# Designing a helical minibinder against a Hymenobacter ester cyclase

Target sequence (ester cyclase from Hymenobacter, possibly a single domain): MSTQTEENKAIIRRFNHEGITQGNVATLNELLAPDFVNRTAPAGMDAGPGGMHYFFLHILQPAFTNLQVDILDQVAEGDKVTTRKAIKGLHTGELLGLAPTHRPVTIDVIDIYRLREGRLIEHWGLTTLTDVMNQLTAN

Starting binder sequence: MMSLEQLAILVMFQKDFLELLAELIEKAEKGGDGSPSLRRSYRKYKRVYQKTLREYKKMARERRRRRR

Folding the sequences together gives this model.
């Protein structure tokens, strides 16, 4: 309803399209606040902006061709945006130790970003990445 | 791929996330801005959590067998 919540949704759409699909470093630098924290970062991964940079640019981007993010649903409440999305691509590069399988991949994601003054400051998320990795290795 | 300790942390993170998600979905519904598709997909992500929990429990049982 509010102008702020609609602006916040648009910022998250831009973050997903430019950050993930395009691997745009300038967008990541612009939108991730210096005090950004990923509350669901895996153990051993930097929970700050650097970890997010690493995941998008050095894990996802090299692993896939035709990488795309389909935003399926968004809800904004207060300073938070909930997004349901699908990350899709062809598995043509190394992914977390797994050699390329050349199979199409869909990773389903639901996450929550908290924003402050147009920048991302907190993230929680849940993905099907583990299940996808198991499927790629099992077959 | 993950150690037992890493799985335990992941289980906790997924549980906490689902609790926050449920709260935000409910608030949006009460405010007239809910998403039926988001509520429907909540079940999907709850299943992801249940699968992670099952993996954790399986690995915990295997570690106990080897240590005793």
């Amino acid at each position: 309803m509010s102008t702020q919540t609609e602006e916040n949704k648009a910022i998250i759409r831009r973050f997903n399209h430019e950050g993930i699909t395009q691997g745009n470093v300038a967008t990541l630098n612009e939108l991730l606040a210096p005090d950004f924290v990923n509350r669901t970062a895996p153990a051993g991964m930097d929970a700050g902006p650097g970890g997010m940079h690493y995941f998008f640019l050095h894990i996802l981007q090299p692993a896939f061709t035709n990488l795309q993010v389909d935003i399926l649903d968004q809800v904004a409440e207060g300073d938070k945006v909930t997004t349901r999305k699908a990350i899709k691509g062809l598995h043509t590069g190394e992914l977390l130790g797994l050699a390329p399988t050349h199979r199409p991949v869909t990773i389903d994601v639901i996450d929550i970003y908290r924003l402050r003054e147009g920048r991302l400051i907190e993230h929680w998320g849940l993905t099907t990445l583990t299940d996808v990795m198991n499927q790629l290795t099992a077959n | 791929m993950m150690s037992l300790e890493q799985l335990a942390i992941l289980v906790m993170f997924q549980k906490d996330f689902l609790e926050l998600l449920a709260e935000l979905i409910e608030k949006a519904e009460k405010g007239g801005d809910g998403s039926p598709s988001l509520r429907r997909s909540y079940r999907k992500y709850k299943r992801v959590y249940q699968k992670t929990l099952r993996e954790y429990k399986k690995m915990a049982r295997e570690r106990r067998r080897r240590r005793r």

The site lay mainly on the target's strands, where Val75, Ile110, Ile112, Trp124 and Leu126 offered a hydrophobic surface. Around it were the charged Asp73, Glu77, Lys80, Arg84, Asp108 and Asp131, and a loop containing Arg39, Thr40 and Ala43. The 68-residue binder met this site with two helices and the loop between them.

All structures and binding effects described here were computed, not measured. Each trial altered the working design, meaning the best sequence up to that point, and was compared with it.

## Trial 1: S35V

With S35V, predicted binding was much weaker, and the change was dropped. Ser35, in the binder's connecting loop, had hydrogen-bonded to the target's Asp73. Valine has no hydroxyl to offer and is bulkier, but the variant had no reliable modelled placement, so it was unclear whether the missing bond was responsible.

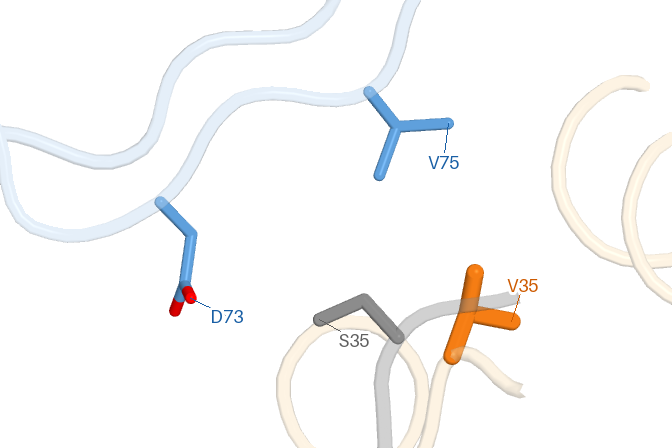
S35V beside the target's Asp73 and Val75, with the old side chain in gray, the new one in orange and target residues in blue. Only one of the repeated predictions is pictured each time, with dashes for its possible hydrogen bonds; the description keeps to bonds found in a majority of the models.

## Trial 2: F17I

F17I greatly decreased predicted affinity and was set aside. Phe17, on the binder's first helix, had rested against the target's Ile110, Asp111, Ile112, Trp124, Gly125 and Leu126. The variant could not be positioned with confidence. Isoleucine is also hydrophobic, but its shorter, branched shape probably could not cover this patch as a flat ring did.

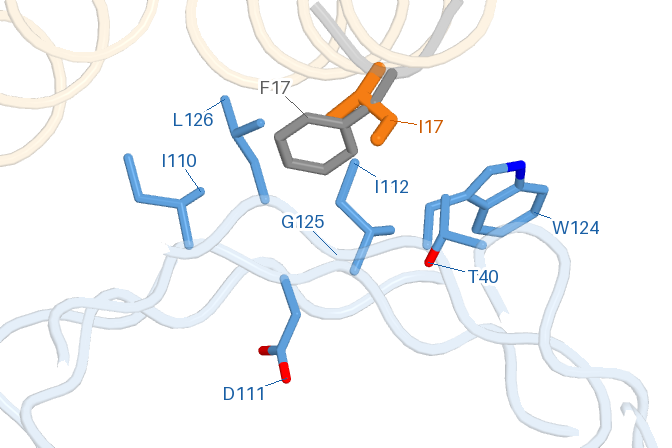
F17I with the target's Ile110, Ile112, Trp124, Gly125 and Leu126.

## Trial 3: L38Y

The L38Y variant was predicted to bind far more weakly, so leucine stayed. Early in the binder's second helix, Leu38 had packed against the target's Val75, Thr82 and Ile110, while its backbone hydrogen-bonded to Asp73. No dependable complex emerged with tyrosine, whose long, rigid side chain may have been too large for the space.

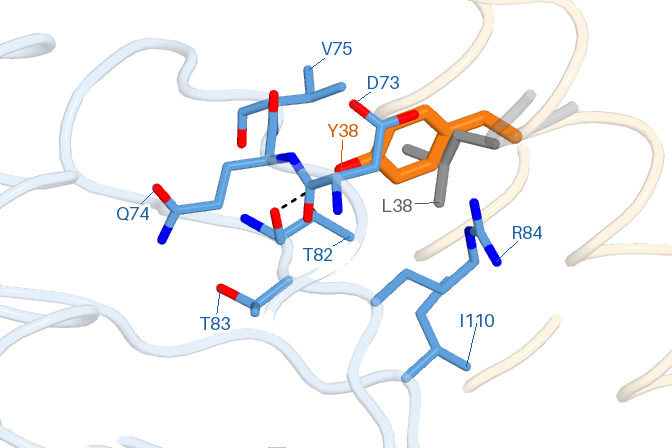
L38Y among the target's Asp73, Val75, Thr82, Arg84 and Ile110.

## Trial 4: Y45H

Y45H made predicted binding stronger and entered the working design. Tyr45, on the binder's second helix, had contacted the target's Ile110 and Leu126 and hydrogen-bonded to the backbone of Val109. Histidine kept the packing without that bond. Its smaller ring may have fitted more comfortably, though the contacts alone did not explain the gain.

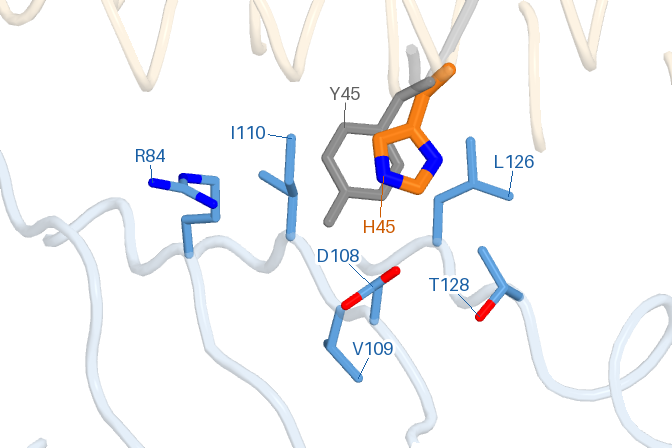
Y45H near the target's Asp108, Val109, Ile110 and Leu126.

## Trial 5: L20Y and S37A

Together, L20Y and S37A sharply decreased predicted affinity, and neither was kept. On the binder's first helix, Leu20 had lain against the target's Ile112 and Trp124. On the second, Ser37 had hydrogen-bonded to the target's Asp73. The pair added bulk at one spot and removed a hydroxyl at the other, but the resulting placement was uncertain and the effects could not be separated.

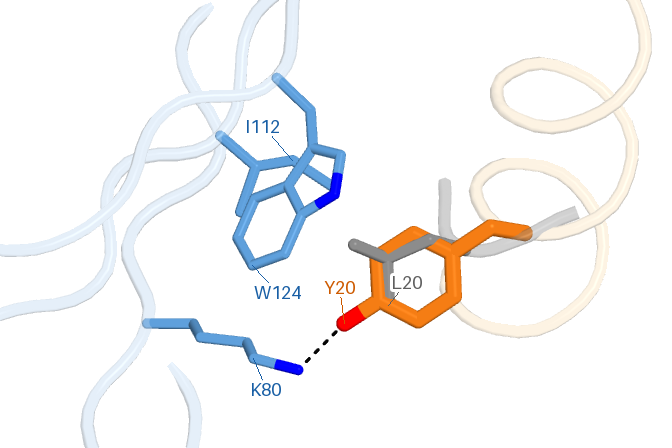
L20Y beside the target's Lys80, Ile112 and Trp124.

## Trial 6: A28Y

After A28Y, predicted binding was far weaker, and alanine was retained. Ala28, on the binder's first helix, had touched the target's Val75. Tyrosine kept that contact and also packed against and hydrogen-bonded to Thr82.

Elsewhere, some contacts formed, but the binder's Phe17 lost the target's Ile110, and Leu20 lost Ile112. The larger side chain may have shifted the helix, trading central hydrophobic packing for a bond at the edge.

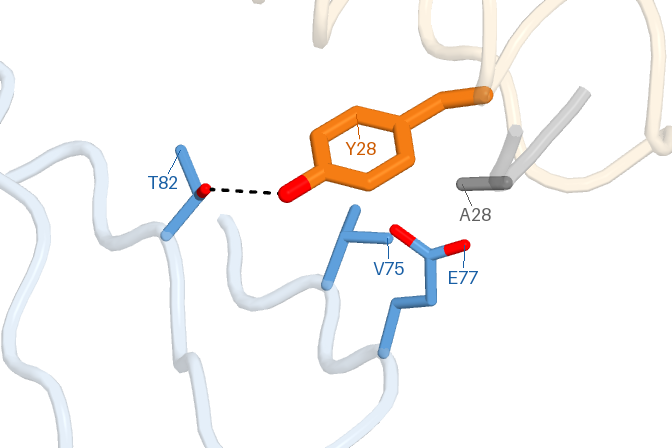
A28Y with the target's Val75, Glu77 and Thr82.

## Trial 7: D16E

The D16E variant was predicted to bind more tightly and became the working design. Neither aspartate nor glutamate at this position on the binder's first helix made lasting contact with the target. Glutamate carries the same charge and generally suits helices better, so the benefit may have arisen within the binder.

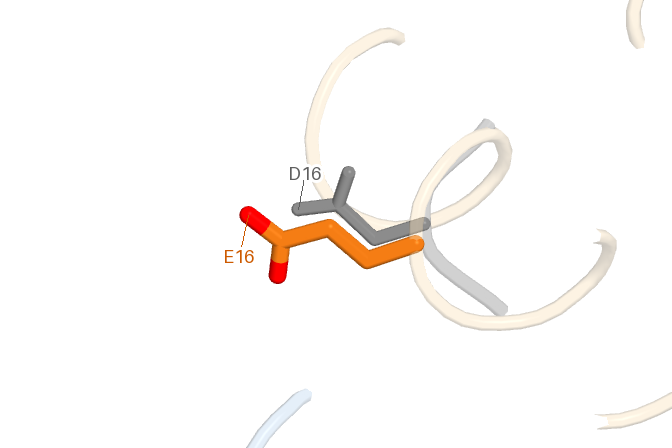
D16E, with no target residue near enough to be drawn.

## Trial 8: F13Y

F13Y left predicted affinity about the same and was not adopted. Phe13, on the binder's first helix, had leaned on the target's loop at Thr40. Tyrosine did likewise, and its added hydroxyl found no bonding partner on the target.

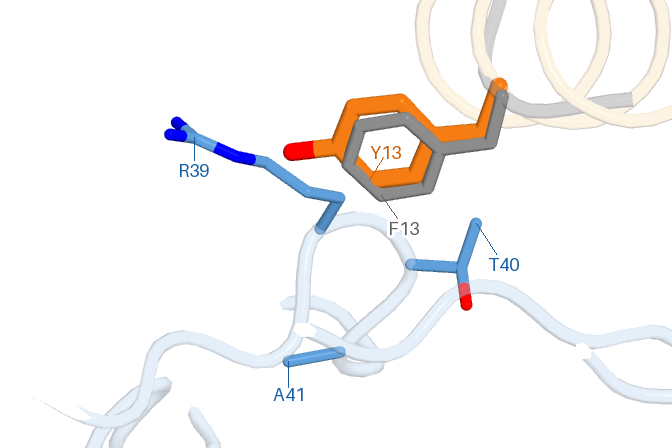
F13Y next to the target's Arg39, Thr40 and Ala41.

## Trial 9: F13N and S37G

With F13N and S37G, predicted affinity increased greatly, and both were carried forward. The binder's Asn13 replaced ring packing on the target's Thr40 with a hydrogen bond to the backbone of Arg39. The binder's Gly37 gave up serine's bond to the target's Asp73, and its backbone bonded to Arg84 instead.

The binder's Met2 also reached the target's Ala43, while Leu38 left Thr82 and Ile110 for Asp73. The binder's Arg40 came near the target's like-charged Arg84. Losing the serine side chain may have let the second helix settle differently, but neither change was tested alone.

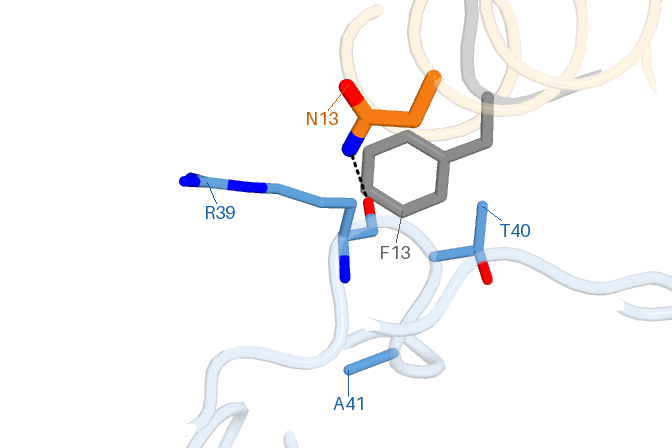
F13N by the target's Arg39, Thr40 and Ala41.

## Trial 10: M2L and K51R

Combining M2L with K51R made little difference to predicted binding, so the working design stood. At the binder's N-terminus, leucine only grazed the target's Ala43, where methionine had packed. On the second helix, arginine preserved lysine's salt bridge to the target's Asp131, suggesting that either positive side chain could serve.

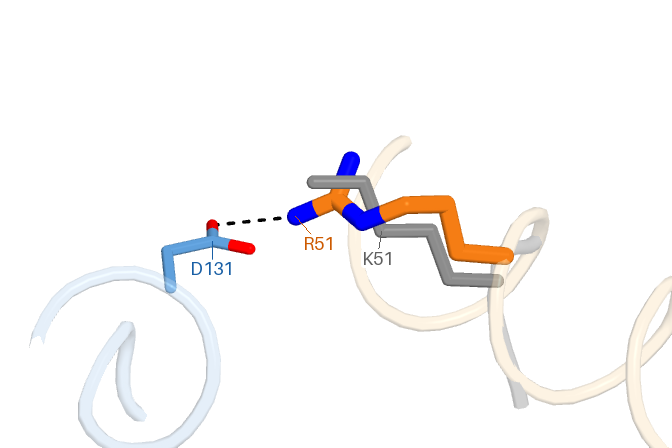
K51R with the target's Asp131.

## Trial 11: Q6E and S35V

Predicted affinity was essentially unchanged by Q6E and S35V, and neither was taken up. On the binder's first helix, Glu6 lay against the target's Ala43 as glutamine had. In the binder's loop, Val35 lost the bond to the target's Asp73 and only brushed Val75.

That bond was therefore apparently dispensable here. The contrast with trial 1 could have reflected the changes adopted since then, or compensation by Glu6.

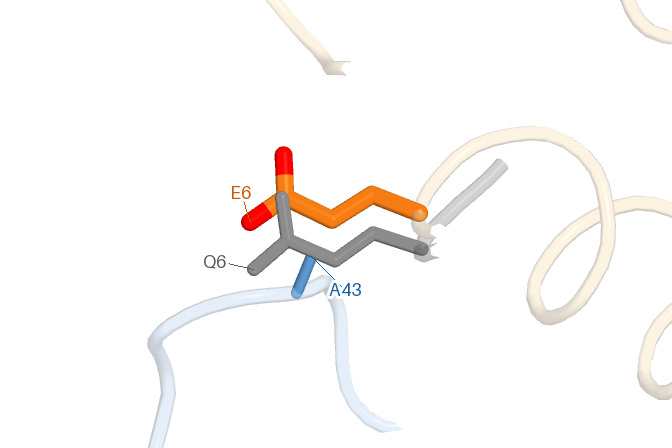
Q6E beside the target's Ala43.

## Trial 12: F17R

F17R led to much weaker predicted binding and was discarded. The binder's Phe17 had still covered the target's patch around Ile110, Ile112, Trp124 and Leu126, and the arginine variant had no trustworthy placement. Burying a charge there would probably be costly. Together with F17I, this suggested a need for both a nonpolar side chain and the ring's shape.

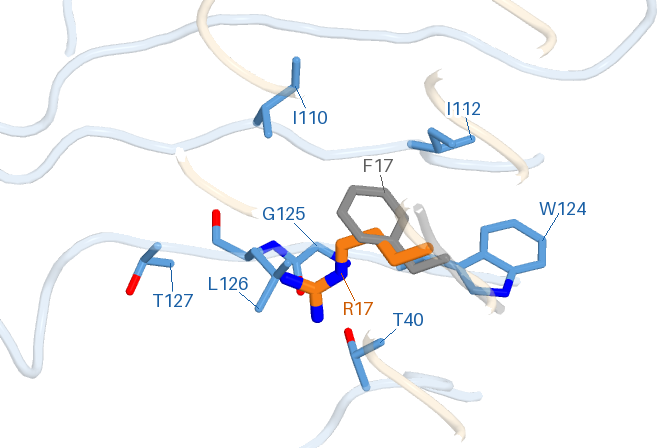
F17R laid onto the earlier design's pose, with the target's Ile110, Ile112, Trp124 and Leu126.

## Trial 13: S41I

S41I caused a large decrease in predicted affinity, so serine remained. On the binder's second helix, both side chains packed against the target's Arg84 and Ile110, but contacts shifted elsewhere. The binder's Asn13 moved its backbone-directed bonding from the target's Arg39 to Thr40 and Ala41, and Glu16 bonded to Trp124. Meanwhile the binder's Leu18 lost the target's Leu126, and Met2 lost Ala43. Extra bulk in a tight space may have displaced the binder.

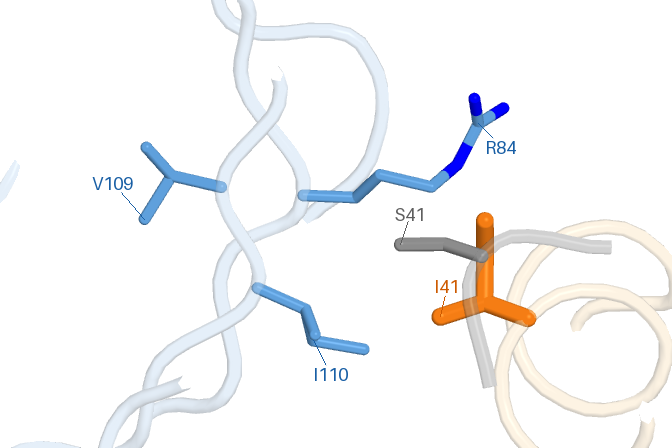
S41I against the target's Arg84, Val109 and Ile110.

## Trial 14: N13Q

The N13Q variant was predicted to bind about as tightly as before and was not kept. The binder's longer Gln13 packed against the target's Thr40 instead of bonding to the Arg39 backbone, apparently an even exchange.

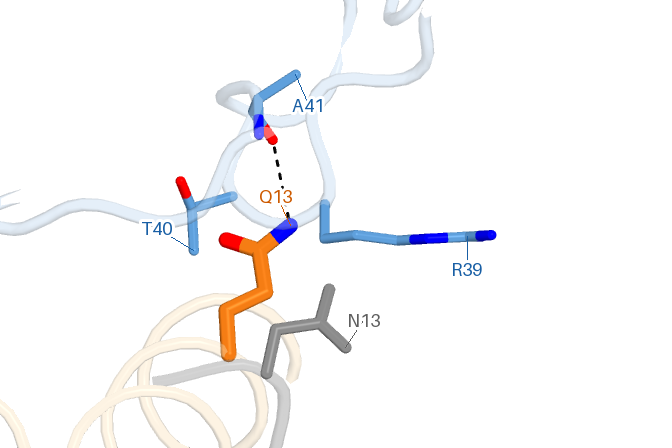
N13Q near the target's Arg39, Thr40 and Ala41.

## Trial 15: N13L

With N13L, predicted binding held steady, and asparagine stayed. The binder's Leu13 could form no side-chain hydrogen bond and only skimmed the target's Arg39, Thr40 and Ala41. Asparagine's bond thus seemed to contribute little.

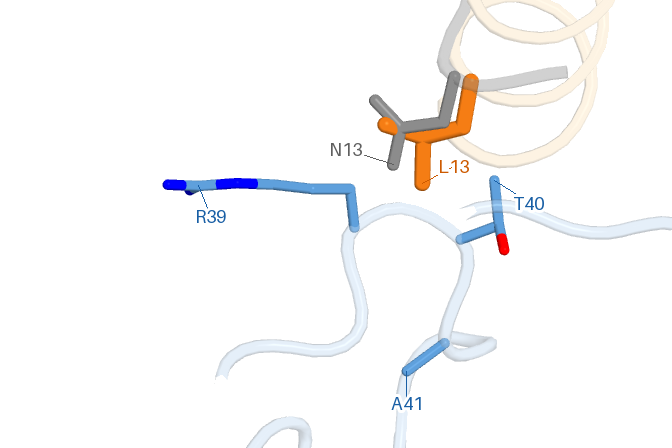
N13L alongside the target's Arg39, Thr40 and Ala41.

## Trial 16: L24I

L24I had no clear effect on predicted affinity and was left out. Leu24, on the binder's first helix, had contacted the target's Glu77, Lys80 and Ile112, whereas isoleucine kept only Ile112. That hydrophobic contact may have been the one that mattered.

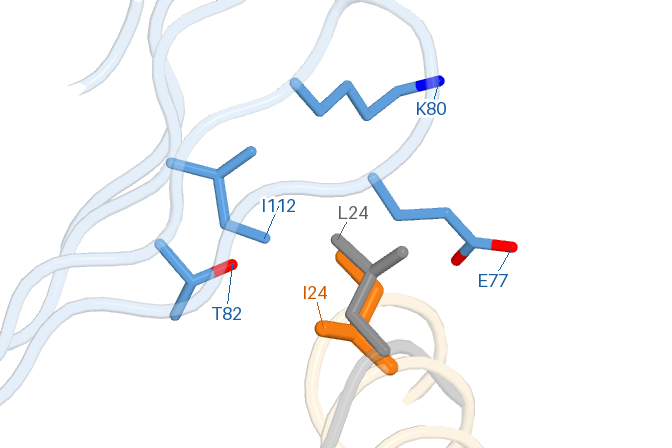
L24I with the target's Glu77, Lys80, Thr82 and Ile112.

## Trial 17: N13R

Predicted binding with N13R was much the same, and the working design was unchanged. The binder's Arg13 lost the backbone bond and made only glancing contact with the target's Arg39, Thr40 and Ala41. Tolerance of such different side chains hinted that trial 9 owed more to Gly37 than to Asn13, without proving it.

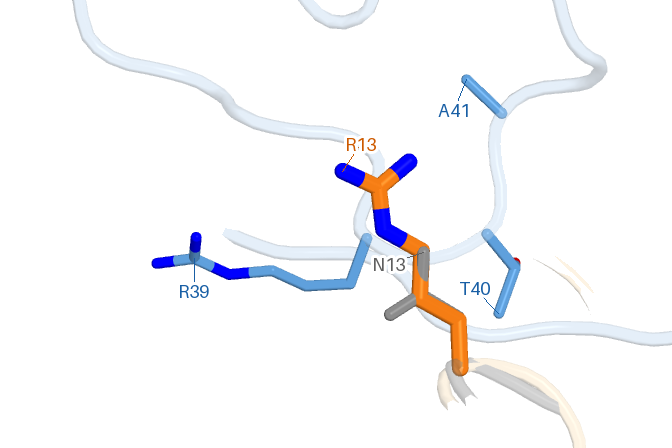
N13R close to the target's Arg39, Thr40 and Ala41.

## Trial 18: L18Y and Y49F

The variant carrying L18Y and Y49F was predicted to bind much more weakly and was dropped. On the binder's first helix, Tyr18 scarcely reached the target's Leu126, against which leucine had packed. On the second, Phe49 lost tyrosine's faint contact with the same residue.

The binder's Leu38 regained the target's Thr82 and Ile110, but Met2, Gln6 and Asn13 lost their contacts with the target's loop. Poorer packing around Leu126 may have tilted the binder, through either change or both.

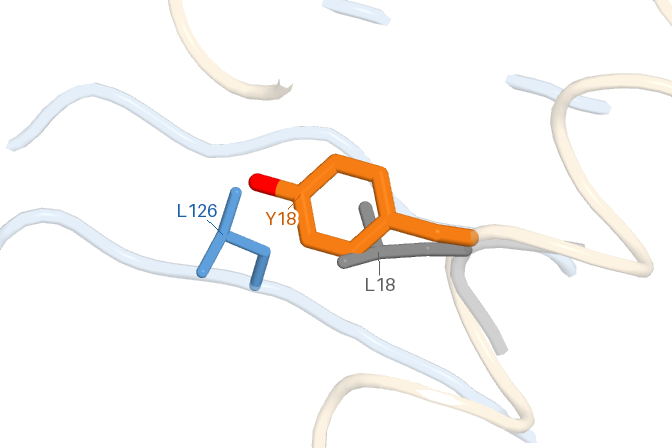
L18Y beside the target's Leu126.

## Trial 19: L21Q and S41L

L21Q with S41L made predicted binding far weaker, and both were rejected. The binder's Leu21, on the first helix, had packed against the target's Ile110 and Ile112, and Ser41 against Arg84 and Ile110. No reliable complex was obtained. A polar amide on the hydrophobic patch could have been responsible, as could crowding at position 41, which would agree with S41I.

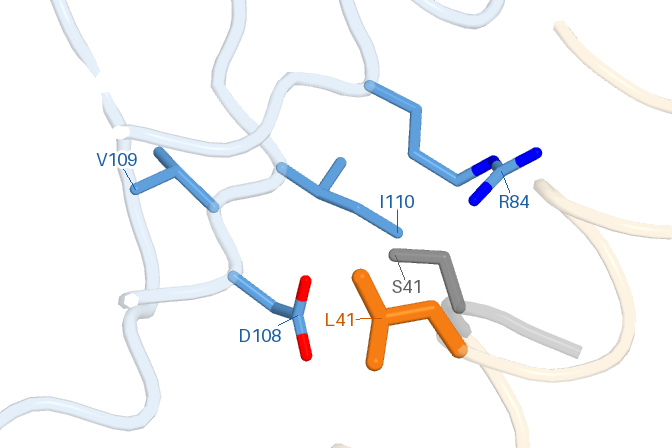
S41L with the target's Arg84, Asp108, Val109 and Ile110.

## The final design and what the target wants

The best design came from trial 9 and carried F13N, D16E, S37G and Y45H. Its interface was modelled with confidence, and its predicted binding was much stronger than at the start.

Final binder sequence: MMSLEQLAILVMNQKEFLELLAELIEKAEKGGDGSPGLRRSYRKHKRVYQKTLREYKKMARERRRRRR

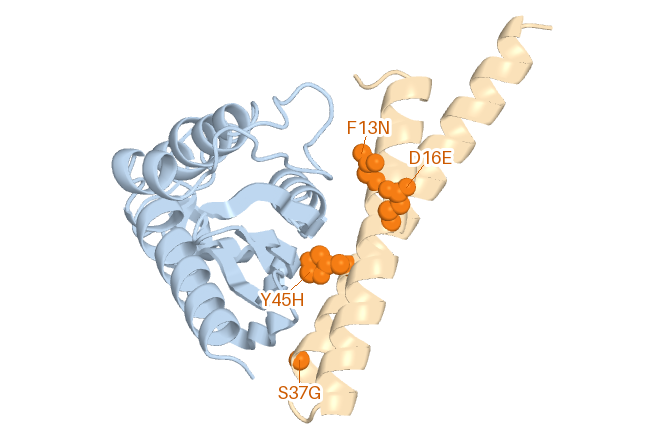
The whole final complex, with the target in pale blue, the binder in pale orange and side chains that differ from the start as orange spheres.

The predictions favored a hydrophobic face on the binder's first helix, centred on Phe17 and supported by leucines at 18, 20 and 21, covering the target's Ile110, Ile112, Trp124 and Leu126. Those leucines were only changed in pairs with other positions, so their individual importance was less certain. Position 24 accepted leucine or isoleucine, and glutamate was preferred to aspartate at 16.

Elsewhere on the binder, the predictions favored compact side chains: Ala28, Ser41, probably Gly37, and histidine over tyrosine at 45. In the final model, His45 packed along the target's strands and hydrogen-bonded to the backbones of Asp108 and Leu126. The binder's Lys44 and Lys51 paired with the target's Asp108 and Asp131, while position 13 tolerated varied chemistry.

On these predictions, the things to avoid were a branched or charged replacement for the binder's Phe17, tyrosine at 28 or 38, and bulk at 41. Added hydrogen bonds did not make up for disturbed packing on the target's hydrophobic strands.